Designing a minibinder against a DUF3768 domain-containing protein

Target sequence: MPMLAEDNFAVDFSCTTCGTIINALTGPSHCPQCQAAAPDHGFPTAEAVKIAEQNDRFRAGLLKGNASDLRGQVVVTSAVNGMGRDFLTSALMAVAGDSTFTPDNDPYGDHGFGTVTVLTVRLFWKIDLYDEQLVYGSPAPANPAVTRRVLTIMFPSDY

Starting binder: MRRRRKALDLVPLDLAEILGFLFPDFPIYDVENGRIPRQPDPDDPTENDRRHDEIYDRVMDRLEQ

Here is the predicted structure of the unmutated complex.
């Protein structure tokens, strides 16, 4: 079942073709503006699109430094850390450049999880959106002012 | 076959140490000594936890096919 608005609140969806905002109780099958069909997993929410853009800038900022409005940190599992500095550098570069989002790894369209291959070794990464204390989920994940990101890099077997 | 969720054994990265020459004025990352995010609580999962568990299962299912 597509996402339902609890308590009868409509949700803003974003057309993946023309970008218009569609306010509806459930995910629309077609864009009312441009008539494009929704992708197989539905149009993303407008919130997810904002989060995806921020998540992409956060990861790209590891190498470019162009994400000063986004606060957060990078952690790795101890197993990944044990691979050494050269491996970690390669992993950070791969994660920063990752744009391989599919319905399987990105069903929400928020670019919060991905997979990369570094020197024939598969890694997973995820971005968690926390409150400023790193204790609870962010009260408003698409608002950088109240959100701290944690990018985690791990082997699949670590998860 | 999905394993039971476990706490990740996390190490914060010092990006300046690892990437040092690339980001001399690196303002966007706060590496707090000893600070590890709260581990997932299976009795009180966040929305992050729920989504990432679902996605992990989907990705692992594809890799096993």
């Amino acid at each position: 079942m597509p996402m339902l608005a609890e308590d009868n609140f409509a949700v803003d969806f974003s057309c993946t073709t023309c970008g218009t905002i569609i306010n509806a109780l459930t995910g629309p099958s077609h864009c009312p503006q441009c008539q494009a069909a929704a992708p197989d997993h539905g149009f993303p929410t407008a919130e997810a699109v904002k989060i995806a853009e921020q998540n992409d800038r956060f990861r790209a900022g590891l190498l470019k430094g162009n994400a000063s409005d986004l606060r957060g940190q990078v952690v790795v599992t101890s197993a990944v850390n044990g691979m050494g500095r050269d491996f970690l550098t390669s992993a950070l570069m791969a994660v920063a450049g990752d744009s391989t989002f599919t319905p399987d790894n990105d069903p929400y369209g928020d670019h919060g999880f991905g997979t990369v291959t570094v020197l024939t070794v598969r890694l997973f990464w995820k971005i968690d959106l926390y409150d400023e204390q790193l204790v609870y989920g962010s009260p408003a994940p698409a608002n950088p002012a109240v959100t701290r990101r944690v990018l985690t890099i791990m082997f699949p077997s670590d998860y | 076959m999905r394993r039971r969720r476990k706490a990740l054994d996390l190490v914060p990265l010092d990006l300046a140490e690892i990437l040092g020459f690339l980001f001399p004025d690196f303002p966007i990352y706060d590496v707090e000594n000893g600070r590890i995010p709260r581990q997932p609580d299976p009795d009180d999962p966040t929305e992050n936890d729920r989504r990432h568990d679902e996605i992990y299962d989907r990705v692992m299912d594809r890799l096993e096919q």

The 65-residue binder paired a short strand with target Val74–Thr77, set its first helix against target Leu92, and laid its second across target Phe113, Phe124 and Asp128. Below, residues numbered above 65 are the target's, and the rest are the binder's unless marked otherwise. All structures and binding effects, however plausible, were computed rather than measured.

The first mutant carried p.Pro12Val and p.Asn48Gln. Strand residue Pro12 had grazed Val74 and Val75; second-helix Asn48 had touched Asp128 and Leu129. In silico, affinity improved over the start, and this mutant became the reference. Val12 packed against Val75 and Gln48 hydrogen-bonded to Asp128. Valine's preference for strands or glutamine's reach may have helped.

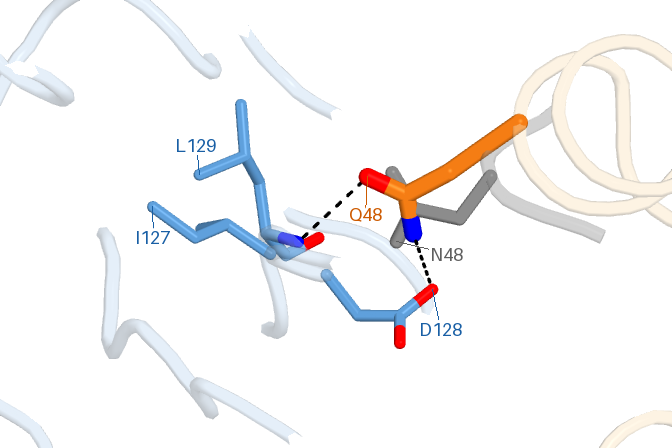
The p.Asn48Gln swap, old side chain gray and new orange, with target Ile127, Asp128 and Leu129 in blue. These views use one predicted model apiece and draw its polar contacts as dashes; only those that persist from model to model count as bonds in the text.

Next came p.Tyr29His, p.Arg51Tyr and p.Val59Thr. Loop residue Tyr29 had brushed Gly72; on the second helix, Arg51 had met Tyr108, and Val59 both Asn105 and Phe124. Set against the reference, the mutant was a weaker predicted binder. Tyr51 bonded to Asp110, but Thr59 lost Asn105, perhaps being too polar for its place beside Phe124.

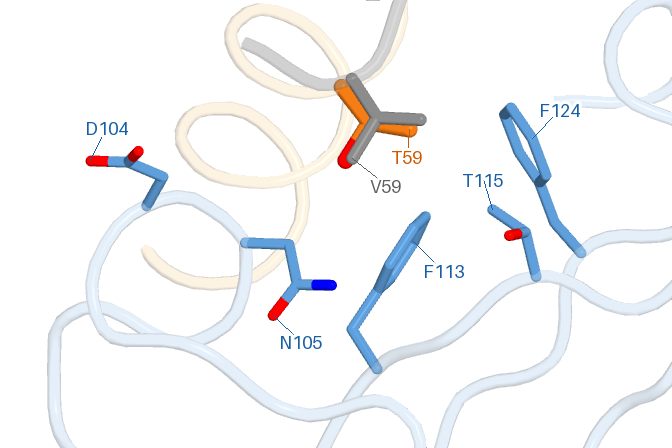
The p.Val59Thr swap near target Asn105, Phe113 and Phe124.

The swaps p.Asp9Gln and p.Asp53Val replaced aspartates hydrogen-bonded to Ser78 and Tyr159, respectively. The computed binding outlook was worse than the reference's. Gln9 kept only the backbone bond and Val53 scarcely reached Tyr159, suggesting a cost from lost polar contacts.

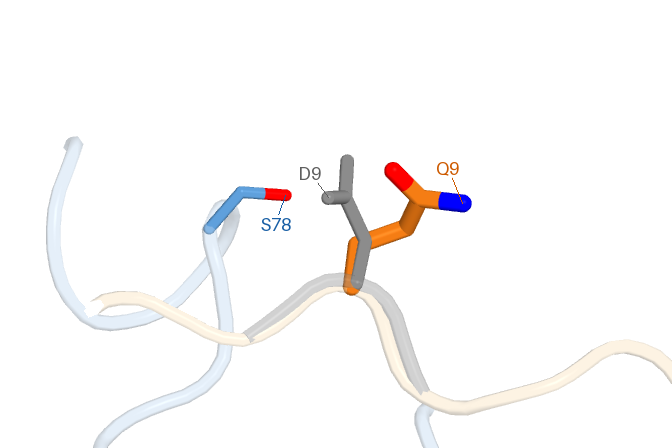
The p.Asp9Gln swap beside target Ser78.

Another mutant combined p.Leu10Gln, p.Tyr29Gln and p.Ile55Glu. Strand residue Leu10 had covered Val75 and Thr77, Tyr29 had brushed Gly72, and second-helix Ile55 had nestled among Asn105, Pro107 and Phe113. In prediction, the set greatly underperformed the reference. Gln10 kept only Val75, Gln29 had no steady partner, and Glu55 sat near Asp106, plausibly trading packing for charge repulsion.

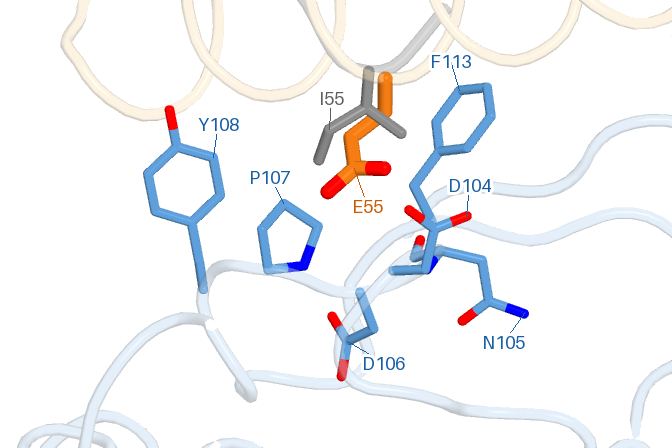
The p.Ile55Glu swap near target Asp106, Pro107 and Phe113.

Then came p.Pro37Glu, p.Ile55Lys and p.Arg62Tyr. Loop residue Pro37 had rested on Tyr130 and Val150, Ile55 had filled its Pro107–Phe113 niche, and Arg62 had salt-bridged Asp104. The modelled interface was far worse than the reference's. Glu37 and Tyr62 disengaged, and salt bridges from Lys55 to Asp106 and Asp110 apparently could not compensate.

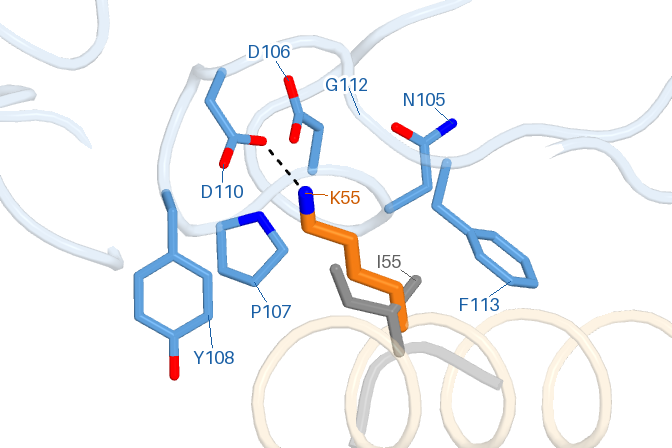
The p.Ile55Lys swap near target Asp106, Asp110 and Phe113.

The next set was p.Leu13Lys, p.Ile18Met and p.Arg51Glu. Leu13, just past the strand, had packed among Val74, Val76 and Leu92; first-helix Ile18 had grazed Leu88, and Arg51 had met Tyr108. After these swaps, predicted affinity fell far below the reference's. The binder could not be placed reliably, so no contacts explained the loss, though a lysine among hydrophobic residues was a suspect.

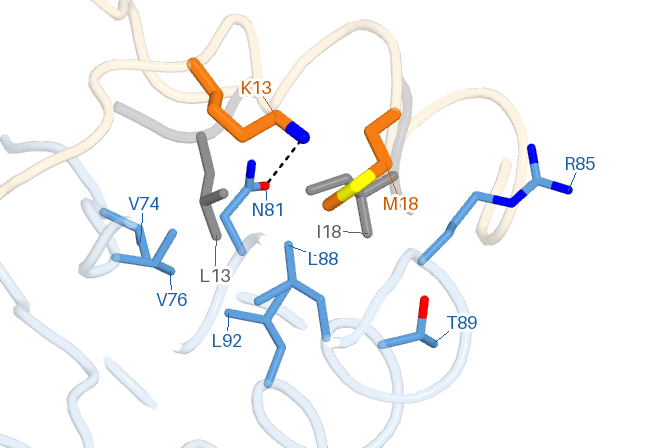
The p.Leu13Lys and p.Ile18Met swaps with target Val74, Val76, Leu88 and Leu92.

The swaps p.Leu10Ile, p.Phe23Leu and p.His52Tyr followed. Leu10 had covered Val75 and Thr77, loop residue Phe23 had touched target Leu63, and second-helix His52 had bonded to Asp128. In silico, affinity was about level with the reference, which was kept. Ile10 met Val75 and Val76, Leu23 retained target Leu63, and Tyr52 bonded to the Gly112 and Ile127 backbones, seemingly an even exchange.

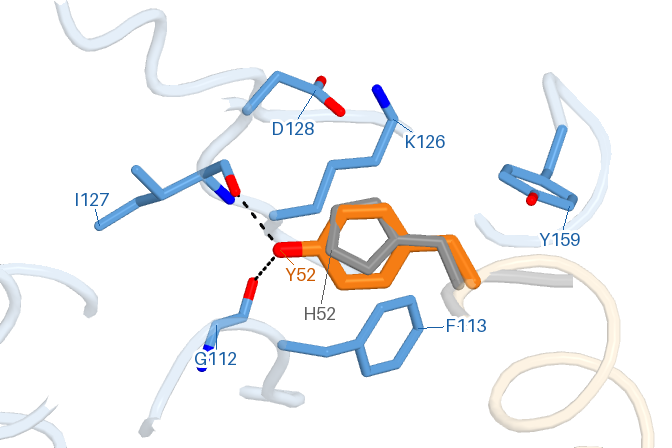
The p.His52Tyr swap near target Gly112, Ile127 and Asp128.

In the loops, p.Arg5Phe, p.Ile36Leu and p.Arg38Lys came together. Only Arg38 had held steady contacts, with Tyr130, Leu134 and Val135. Set against the reference, this mutant was a stronger predicted binder and replaced it. Lys38 kept those contacts while Phe5 and Leu36 made none, leaving the gain without a direct explanation. Elsewhere, Lys6 bonded to the Asp158 backbone.

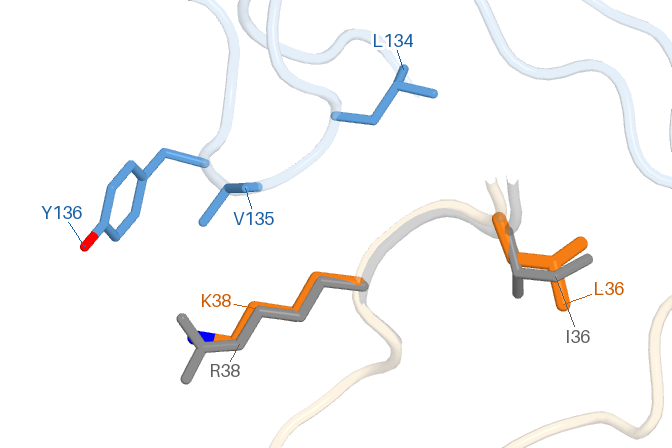
The p.Arg38Lys and p.Ile36Leu swaps near target Leu134, Val135 and Tyr136.

Next were p.Leu15Ile, p.Phe23Asn and p.Ile28Phe. First-helix Leu15 had packed against Val74 and Leu92, Phe23 now only skimmed target Leu63, and Ile28 had no steady partner. The computed binding outlook was better, making this the new reference. Ile15 also reached target Leu62, Asn23 bonded to the backbones of target Gly61 and Gly65, and Phe28 stayed free. Asp25 gained backbone bonds to Ala67 and Ser68, so a better-anchored loop may have contributed.

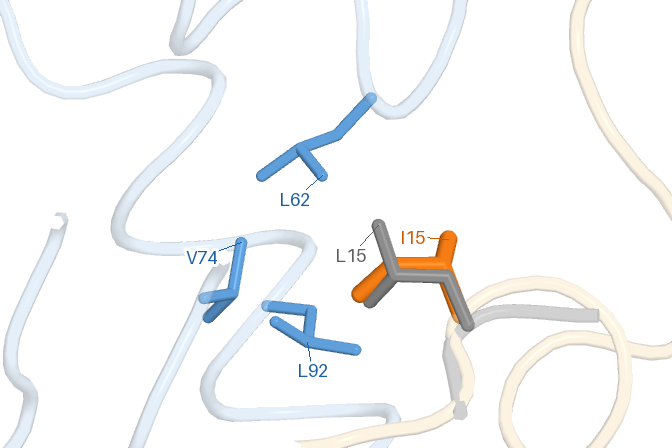
The p.Leu15Ile swap with target Leu62, Val74 and Leu92.

A further mutant carried p.Glu17Asp, p.Tyr29Leu and p.Tyr56Phe. Glu17 had grazed Arg85, Tyr29 had lain on Gly72, and second-helix Tyr56 had sat among Phe113, Phe124, Pro156 and Tyr159. In prediction, the set roughly matched the reference and was not adopted. Asp17 made a backbone bond to Arg85, and Leu29 met Gln73. Phe56 kept the packing without the hydrogen bond to Pro156, suggesting the ring mattered more than the hydroxyl.

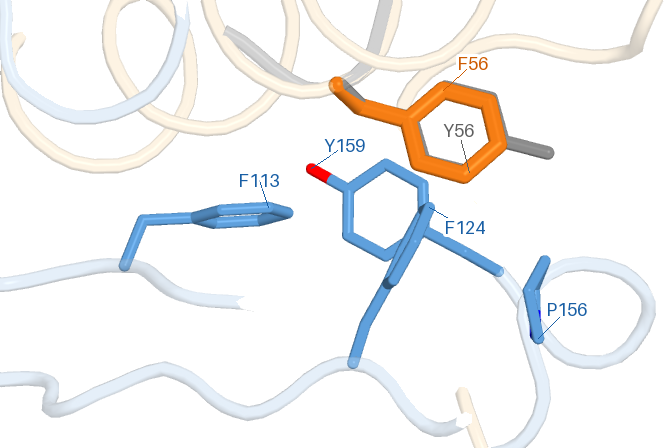
The p.Tyr56Phe swap among target Phe113, Phe124, Pro156 and Tyr159.

Then came p.Ile15Tyr, p.Pro37Ala and p.Asp53Asn. Ile15 had touched target Leu62, Val74 and Leu92, Pro37 had rested on Tyr130 and Val150, and Asp53 had bonded to Tyr159. The modelled interface was much poorer than the reference's. Ala37 retained Tyr130 and Asn53 retained Tyr159, but Tyr15 lost all steady contact, perhaps too bulky for the hollow.

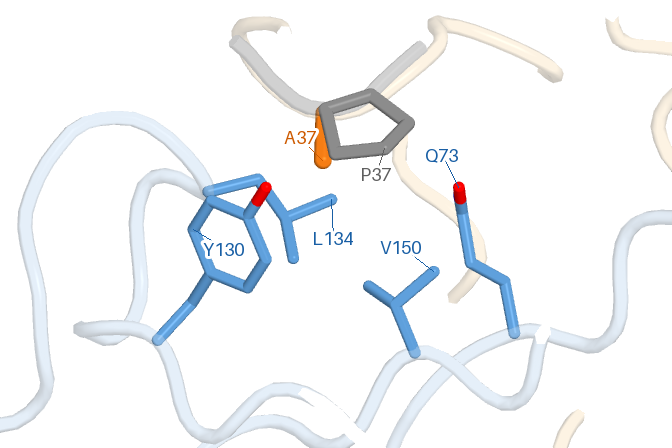
The p.Pro37Ala swap near target Tyr130, Leu134 and Val150.

The next swaps were p.Arg2Val, p.Glu17Leu and p.Met60Phe. Arg2 had brushed Tyr159, Glu17 had grazed Arg85, and second-helix Met60 had leaned on Phe124. Afterward, expected affinity lay far below the reference's. Val2 and Leu17 held no contacts, and Phe60 shifted to Pro156. Leu13 lost its backbone bond to Val74, hinting at a wider displacement.

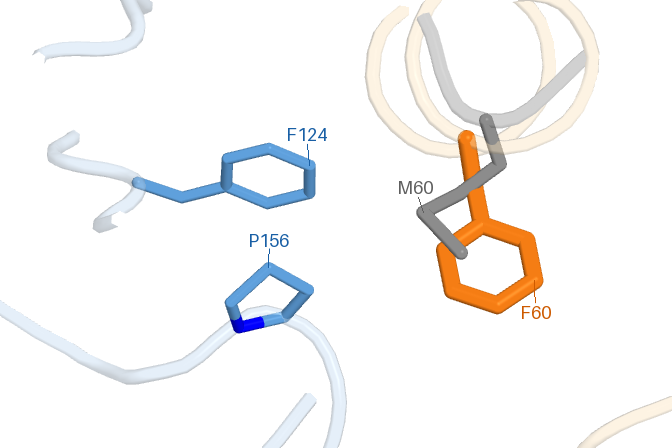
The p.Met60Phe swap with target Phe124 and Pro156.

Another set joined p.Arg2Lys, p.Leu10Ser and p.Arg35Tyr. Both arginines had only skimmed the target, whereas Leu10 had covered Val75 and Thr77. In silico, affinity declined sharply from the reference. Ser10 made no steady contact and neighbouring Asp9 lost its backbone bonds to Ser78; serine was probably too small and polar to seat the strand.

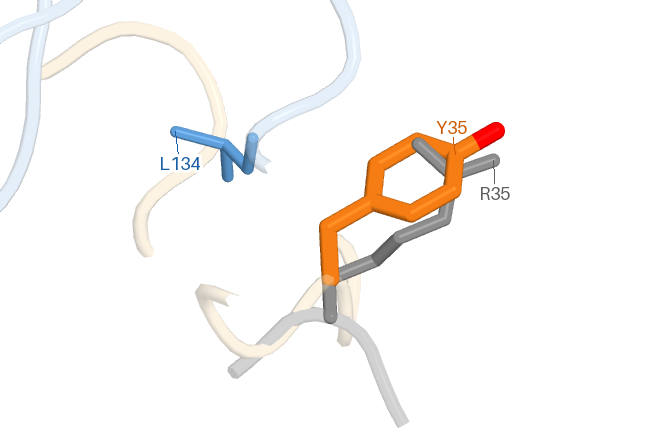
The p.Arg35Tyr swap beside target Leu134.

The swaps p.Val11Ala, p.Asp53Pro and p.Val59Thr followed. Val11 had paired with Val76, Asp53 had bonded to Tyr159, and Val59 had touched Asn105 and Phe124. Set against the reference, the mutant was a far weaker predicted binder. Ala11 kept its contacts, but Pro53 lost its bond and Thr59 again lost Asn105. Proline may have strained the second helix.

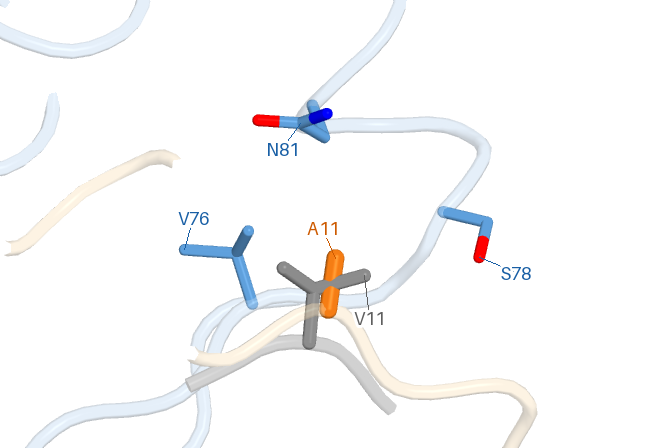
The p.Val11Ala swap near target Val76, Ser78 and Asn81.

The pair p.Leu13Met and p.Ile55Val altered residues packed beside Val76 and Phe113, respectively. The computed binding outlook was worse than the reference's. Met13 lost Val76 and the backbone bond to Val74, while the shorter Val55 missed Asn105. Shape, beyond hydrophobicity alone, seemed to matter.

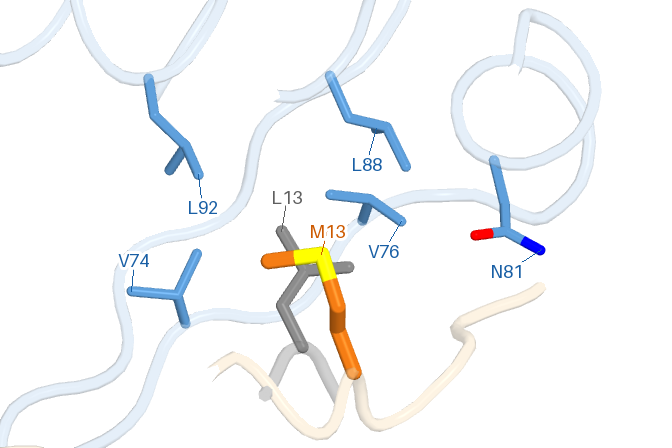
The p.Leu13Met swap among target Val74, Val76 and Leu92.

Next came p.Leu10Trp, p.Leu19Val and p.Gln48Asn. Leu10 had covered Val75 and Thr77, first-helix Leu19 had met Thr89 and Leu92, and Gln48 had bonded to Asp128. In prediction, the set underperformed the reference. Trp10 kept only Val75, Val19 traded Thr89 for target Leu62, and Asn48 lost the Asp128 bond. Leu13 also loosened, possibly because tryptophan disturbed the strand.

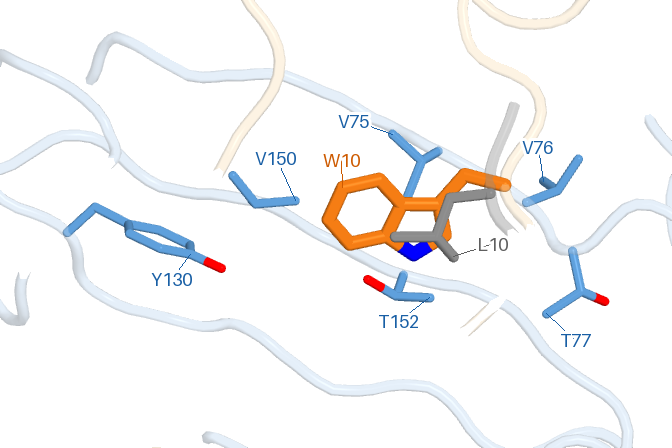
The p.Leu10Trp swap near target Val75, Thr77 and Tyr130.

Another mutant carried p.Gln48Asn, p.Ile55Arg and p.Tyr56Trp. Gln48 had engaged Asp128 and Leu129, Ile55 had filled its niche, and Tyr56 had bonded to Pro156. The modelled interface was far worse than the reference's. Asn48 kept only the Asp128 bond, Trp56 lost Pro156, and Arg55 left Asn105 and Pro107 for Tyr108 and Asp110. A salt bridge again seemed a poor substitute for isoleucine's fit.

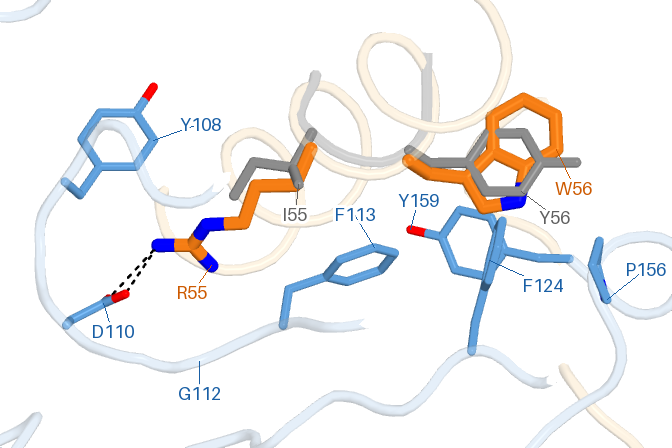
The p.Tyr56Trp and p.Ile55Arg swaps near target Asp110, Phe113 and Phe124.

The swaps p.Leu13Tyr and p.Arg58Asp came together. Leu13 had packed among Val74, Val76 and Leu92, and second-helix Arg58 against Asp104 and Pro107. Afterward, expected affinity was lower than the reference's. Neither new residue held steady contact; tyrosine was plausibly too large, and aspartate may have been repelled by Asp104.

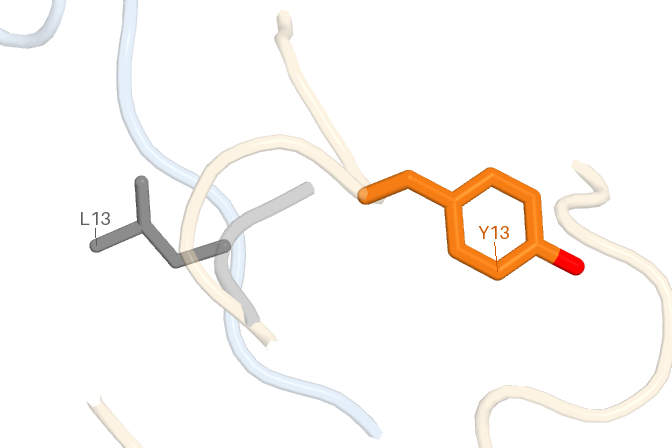
The p.Leu13Tyr swap, with the old binder laid onto the new pose and no target residue close enough to draw.

The best design, predicted to bind far better than the start, carried p.Arg5Phe, p.Pro12Val, p.Leu15Ile, p.Phe23Asn, p.Ile28Phe, p.Ile36Leu, p.Arg38Lys and p.Asn48Gln.

Final binder: MRRRFKALDLVVLDIAEILGFLNPDFPFYDVENGRLPKQPDPDDPTEQDRRHDEIYDRVMDRLEQ

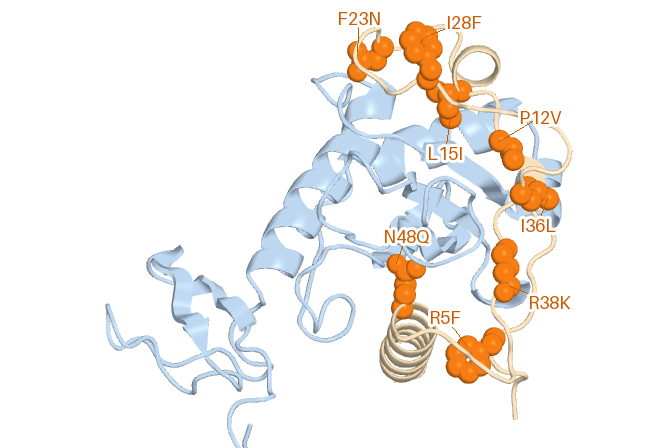
The final complex, target pale blue and binder pale orange, with changed side chains as orange spheres.

Because swaps always came in groups, single-position preferences remained inferences. The predictions favored backbone pairing from binder positions 9–13 to target Val74–Ser78, with medium aliphatic side chains: leucine or isoleucine at 10, valine at 12, leucine at 13 and isoleucine at 15. In the loops, they favored Asn23 bonding to the target backbone and Pro37 against Tyr130. On the second helix, they favored Gln48 by Asp128, Ile55 by Pro107 and Phe113, tyrosine or phenylalanine at 56, Val59 and Met60 on Phe124, and arginines facing Asp104. They disfavored mutants with charge at 13 or 55, large rings at 10, 13 or 15, polar residues at 10 or 59, or proline within the second helix.